The surface this nanobody covers belongs to a BolA family protein from Alteromonadaceae and takes in helices, strands and a little loop. Nothing here rests on a binding measurement: every structure and outcome is computed.

Target sequence: MEISEIEALLKDKLELTEVYVKGEGSHYTVIAVSDSFNKMSRVQRQQAVYGPLQDKISDGTMHAISIKTFSEADWQRERQFHLPQ

Starting nanobody: QVQLVESGGGSVQAGGSLRLSCAASGKISIIFSMGWFRQAPGKEREGVAALITRGSSTYYADSVKGRFTVSLDNAKNTVYLQMNSLKPEDTALYYCAAQPNSDLEELEPEDMLYWGQGTQVTVSA

Predicted starting complex, target first:
Amino acid sequence: MEISEIEALLKDKLELTEVYVKGEGSHYTVIAVSDSFNKMSRVQRQQAVYGPLQDKISDGTMHAISIKTFSEADWQRERQFHLPQ
Amino acid sequence: QVQLVESGGGSVQAGGSLRLSCAASGKISIIFSMGWFRQAPGKEREGVAALITRGSSTYYADSVKGRFTVSLDNAKNTVYLQMNSLKPEDTALYYCAAQPNSDLEELEPEDMLYWGQGTQVTVSA
């Protein structure tokens, strides 16, 4: 499954400032950035991100998912630890 | 919904062993990691051990490394905690927990979506 397809799906369903998806086999890491997360609990943030992906999870395309969420301010501080730069 | 049911708690002398079980039922397809937390009287709930349900990665708190082993029986949707060389300091209420995330870097209570009722482990000197 194409990484860009997953990123587009998440952008279509969520109000994200940025999204980064990495894949290694059937293992995926999703980094989602939005100030909308500030009004959510940590569990609610996880549910918001995996919700659009439920079909891909159910059909086995996404076997394991690591989810990280950030506000825009937090992301500016943390991006150096999560992206190659 | 997912239900988590712990069993296997009890009393044992220091140096002894116990095996905890946590059976998961319901909509378990969204559970990507499961693990164990514990809370001793007067202390905060802390992560003990966890695993990714669809992989080989595990987490252990430093205080239990080498003594505790977490494992999964996929056919039964049951996670186990084998506790060996038990110490009085291991006395606590042990909780099974689960989350829809394979990230084990931080095993924090605030990330867990589902919780069991807890099973008491008491280790006497």

The helical part includes target Arg42, Val43, Gln46, Gln47, Tyr50 and Ile57, and the rest includes target His27 and the stretch from His63 to Lys68. Numbering runs sequentially along each chain, without an antibody scheme. Every swap is in the binder, and each mutant is compared with the parent, the best design so far. The first parent is the starting nanobody, which has no reliably modelled position on the target.

## Mutant 1

With Ser29 to Phe introduced in CDR1, predicted affinity falls. An aromatic ring replaces a small hydroxyl side chain, but neither version docks convincingly, so contacts cannot explain the drop.

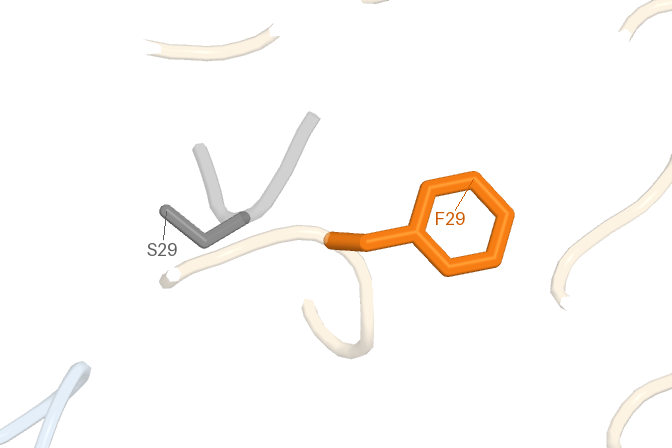
Ser29 to Phe, with no target residue near enough to draw; close-ups show old side chains in gray, new ones in orange and target residues in blue. Each close-up shows one of several predicted models, with close polar atoms joined by dashes; the text follows the consensus of the predictions, so the two can differ.

## Mutant 2

Due to Asn101 to Leu and Ser102 to Trp in CDR3, the predicted interaction is undermined. Both swaps trade hydrogen-bonding groups for hydrophobic bulk, and the binder still finds no settled position.

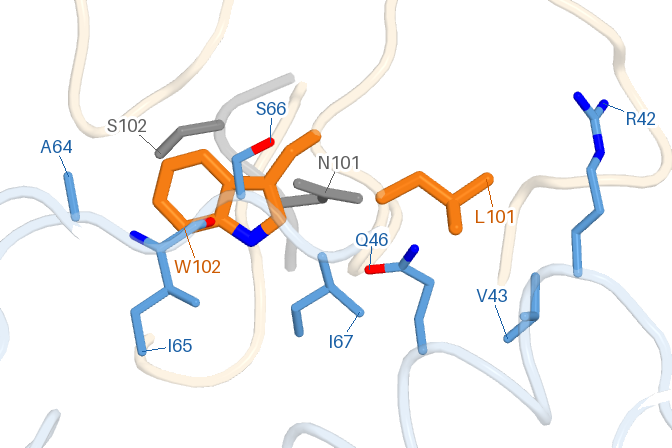
Asn101 to Leu and Ser102 to Trp, with target Arg42, Val43, Gln46 and Ala64 to Ile67.

## Mutant 3

Arg54 to Tyr in CDR2, with Glu105 to Pro and Leu113 to Gly in CDR3 — predicted call: worse. Charges are removed and backbone flexibility changes, but docking remains too uncertain to suggest a cause.

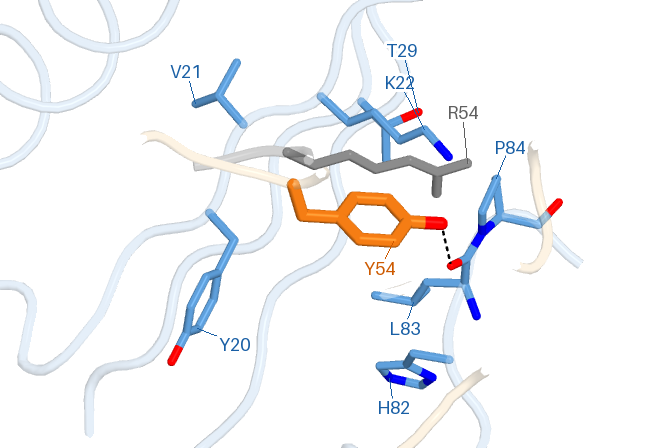
Arg54 to Tyr, with the old binder laid onto the new pose, near target Tyr20, Val21, Lys22, Thr29 and His82 to Pro84.

## Mutant 4

With Pro100 to Tyr and Leu113 to Phe in CDR3, modelled affinity drops. The added rings yield no dependable binding mode. The starting nanobody remains the parent.

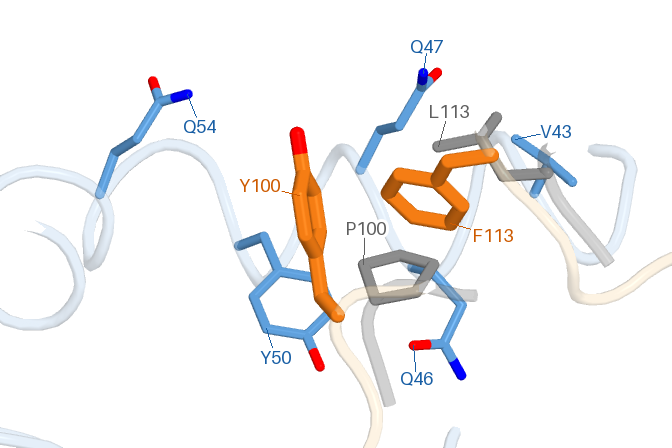
Pro100 to Tyr and Leu113 to Phe, with target Val43, Gln46, Gln47, Tyr50 and Gln54.

## Mutant 5

Due to Gln99 to Lys in CDR3, the predicted interaction is reinforced, and the binder now takes up a definite position. Lys99 only grazes target Gln46, which hardly explains the gain; it may act by shaping its own loop. Lys99 is carried forward.

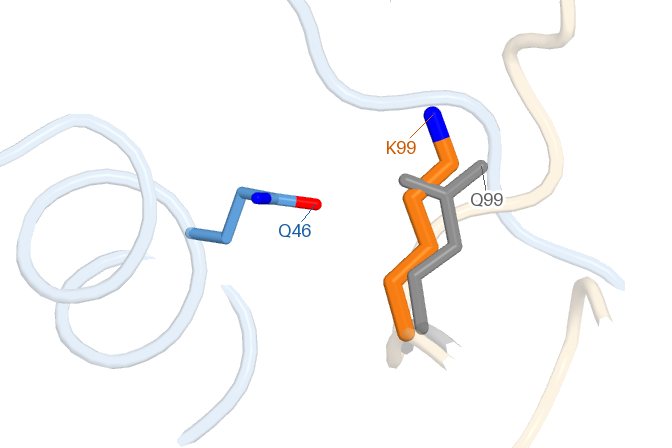
Gln99 to Lys, with target Gln46.

## Mutant 6

Ile30 to Val in CDR1 and Lys99 to Asn — predicted call: far worse. In the parent, Ile30 rests against target Tyr50 and Lys99 brushes target Gln46. With both shortened and the lysine's charge gone, reliable docking is lost. Either swap could be responsible.

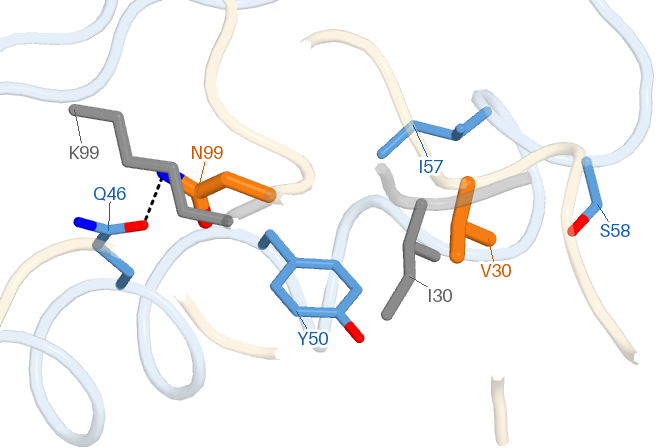
Ile30 to Val and Lys99 to Asn, with target Gln46, Tyr50, Ile57 and Ser58.

## Mutant 7

With Leu113 to Met introduced, predicted affinity holds about steady. Leu113 lies against target Gln47, and the more flexible methionine also reaches target Val43. The extra contact brings no clear benefit, so the parent keeps leucine.

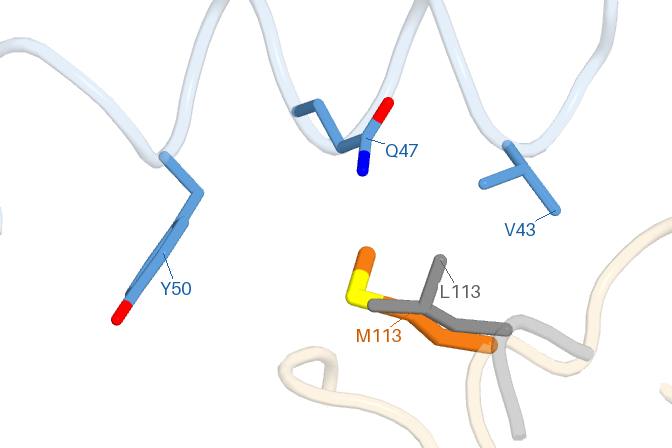
Leu113 to Met, with target Val43, Gln47 and Tyr50.

## Mutant 8

Due to Phe32 to Tyr in CDR1, Lys99 to Ser and Asn101 to Tyr, the modelled interaction is severely undermined. The parent's Phe32 nestles against target Ile57, Ala64 and Ile65, a nonpolar patch that may resent a hydroxyl. Asn101 hydrogen-bonds to target Gln46 and the backbone of target Ile67, a role a bulky ring could struggle to fill. Lys99 goes too, so the loss of stable docking has no single culprit.

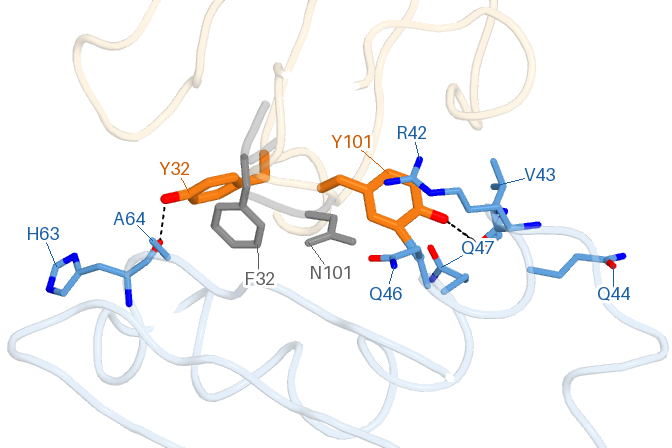
Asn101 to Tyr and Phe32 to Tyr, with target Arg42, Val43, Gln44, Gln46, Gln47, His63 and Ala64.

## Mutant 9

Ser29 to Met — predicted call: far worse. Ser29 merely skims target Ile57, yet with methionine the binder has no trustworthy placement. So light a contact does not account for so large an effect.

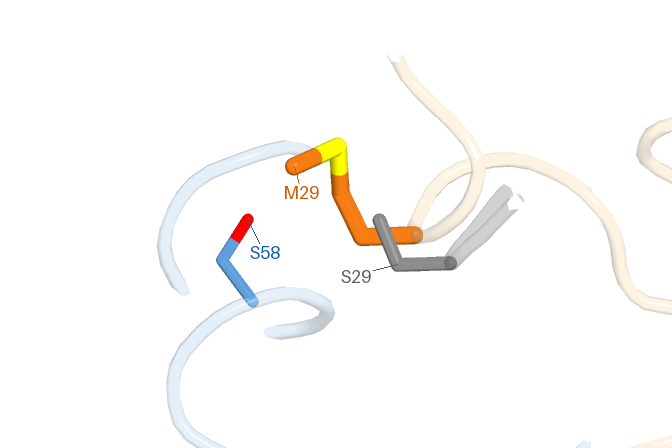
Ser29 to Met, with target Ser58.

## Mutant 10

With Ser29 to Phe, Ile30 to Asp and Ser102 to Glu, predicted affinity rises. Phe29, unfavorable in the starting nanobody, skims target Ile57 as serine did. Asp30 stays against target Tyr50 and adds a hydrogen bond to it.

Glu102 keeps the backbone-to-backbone hydrogen bond with target Ile65. It gives up serine's bonds to the backbone of target Ile65 and Ser66, but lies along those residues and reaches far enough to hydrogen-bond to target His27. Binder Asn101 also gains contact with target Ser66. The new polar bonds plausibly help, though no swap is isolated. All three are carried forward.

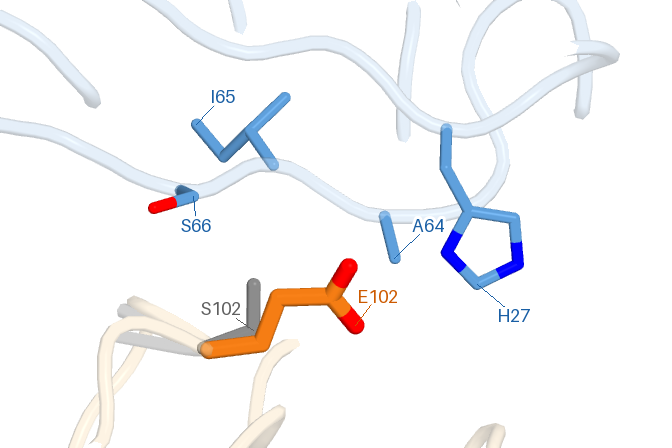
Ser102 to Glu, with target His27, Ala64, Ile65 and Ser66.

## Mutant 11

Due to Glu102 to Thr, the predicted interaction is badly weakened, and docking becomes uncertain. Threonine probably cannot reach target His27 as glutamate does. Shortness is unlikely to be the whole story, since an earlier parent docks with serine here; threonine's branching may also disturb the pairing with target Ile65.

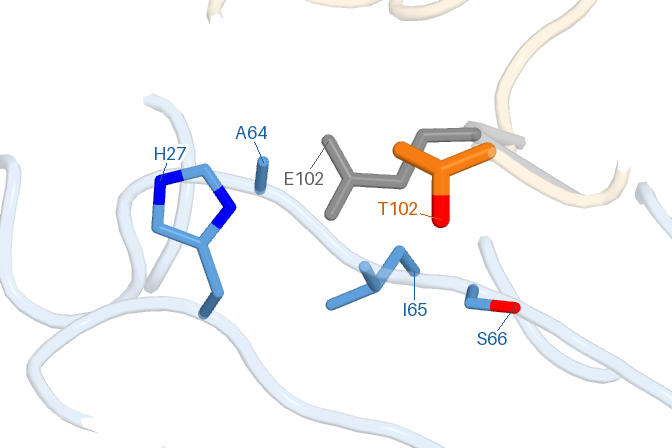
Glu102 to Thr, laid onto the parent's pose, with target His27, Ala64, Ile65 and Ser66.

## Mutant 12

Pro100 to Ile and Glu106 to Thr in CDR3 — predicted call: better. Proline contacts only target Tyr50, whereas isoleucine also spreads over target Gln46 and Gln47. Position 106 makes no lasting target contact either way, and binder Glu108 gains a salt bridge to target Arg42. Fuller coverage of the helix is a plausible cause, but an indirect effect of Thr106 cannot be excluded. Both swaps enter the parent.

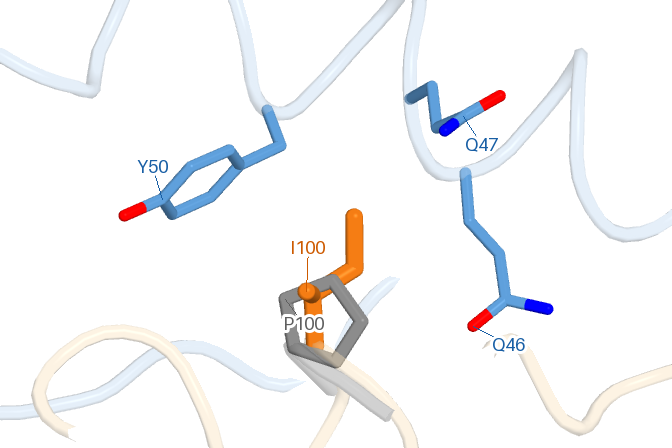
Pro100 to Ile, with target Gln46, Gln47 and Tyr50.

## Mutant 13

With Leu113 to Met introduced into this newer parent, computed affinity is about unchanged. Leucine now sits on target Val43; methionine touches it and target Gln47, while binder Glu102 picks up target Ala64. More contact again fails to mean a better design, and leucine stays.

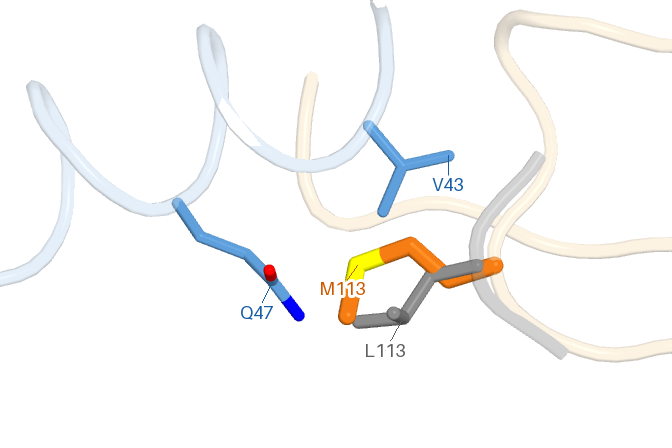
Leu113 to Met, with target Val43 and Gln47.

## Mutant 14

Due to Lys99 to His and Glu110 to Gln in CDR3, the predicted interaction is greatly undermined, leaving no secure placement. Glu110 lies against target Arg42, so neutralizing it may weaken electrostatic attraction. Replacing Lys99, which lightly touches target Gln46, could matter as much.

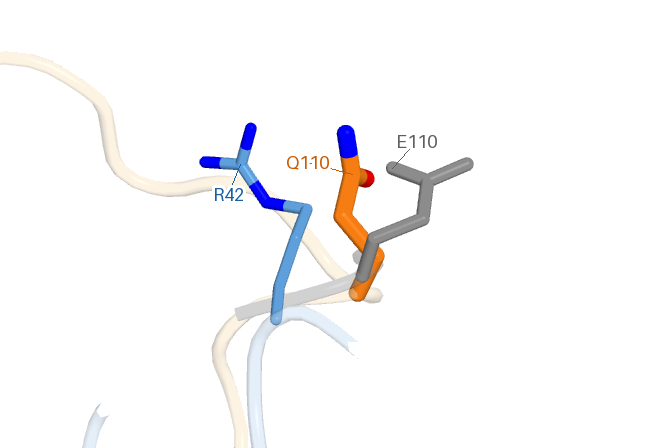
Glu110 to Gln, with target Arg42.

## Mutant 15

Asp103 to Tyr, Glu105 to Lys and Asp111 to Gln, all in CDR3 — predicted call: far worse. In the parent, Asp103 and Glu105 form salt bridges with target Lys68, and Asp111 with target Arg42. Removing these acids and putting a positive charge near Lys68 probably explains why the binder no longer docks reliably.

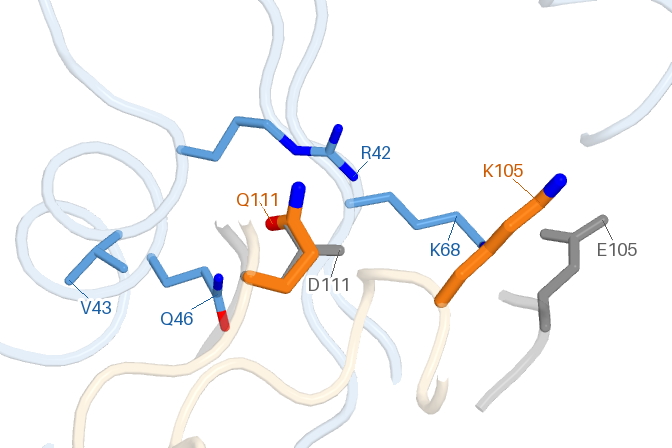
Asp111 to Gln and Glu105 to Lys, laid onto the parent's pose, with target Arg42, Val43, Gln46 and Lys68.

## Mutant 16

With Arg54 to Ser, Glu105 to Arg and Leu113 to Phe, predicted affinity falls steeply and the binding mode becomes unclear. Arg54 lies along target His63 and hydrogen-bonds to its backbone, probably beyond serine's reach. Arg105 may repel target Lys68, and Phe113 may crowd target Val43. Their shares cannot be separated.

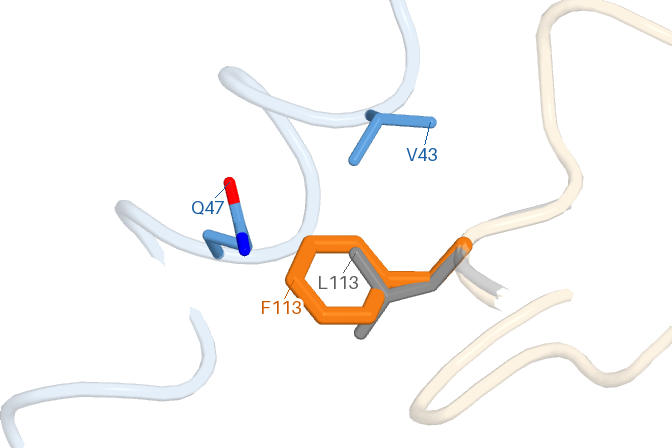
Leu113 to Phe, laid onto the parent's pose, with target Val43 and Gln47.

## Mutant 17

Due to Asp30 to Met, Asp103 to Ile and Glu108 to Ser, the modelled interaction is heavily undermined. The parent's acids at these positions bond to target Tyr50, Lys68 and Arg42, respectively. The replacements cannot form salt bridges, which may be why no convincing complex emerges.

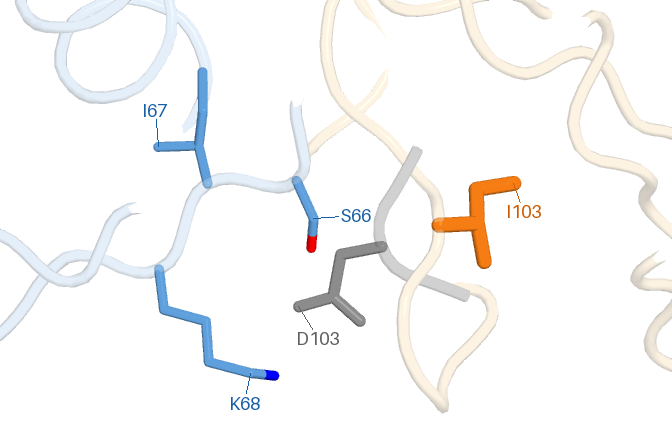
Asp103 to Ile, laid onto the parent's pose, with target Ser66, Ile67 and Lys68.

## What this target wants

The best design overall is mutant 12, carrying Phe29, Asp30, Lys99, Ile100, Glu102 and Thr106. It is predicted to bind far better than the start, with moderate confidence in the interface.

Final nanobody: QVQLVESGGGSVQAGGSLRLSCAASGKIFDIFSMGWFRQAPGKEREGVAALITRGSSTYYADSVKGRFTVSLDNAKNTVYLQMNSLKPEDTALYYCAAKINEDLETLEPEDMLYWGQGTQVTVSA

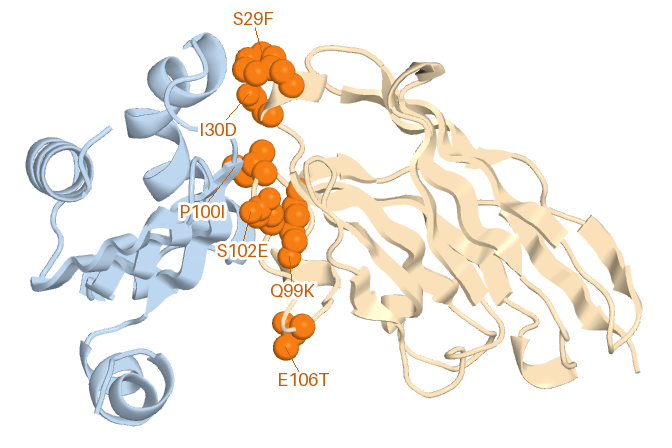
The final complex, with the target pale blue, the binder pale orange and side chains that differ from the start as orange spheres.

The predictions favor an acidic CDR3 facing the target's positive charges: binder Asp103 and Glu105 for target Lys68, and binder Glu108, Glu110 and Asp111 around target Arg42. They favor hydrogen-bonding side chains along the target's strands, with binder Asn101 linking target Gln46 and Ile67, Glu102 reaching target His27, and Arg54 beside target His63.

Nonpolar contact completes the modelled interface. Binder Phe32 covers target Tyr50, Ile57, Ala64 and Ile65, binder Ile100 lies on the helix, and leucine or methionine at 113 meets target Val43. In CDR1, Asp30 bonds to target Tyr50 and Phe29 now rests on target Ser58. Binder Lys99 is favored despite its scant contact.

The predictions argue against threonine at binder position 102 and, in the parent where it is tried, methionine at 29. They also disfavor replacing Lys99 or neutralizing or reversing the contacting acids, although that evidence comes from combined swaps.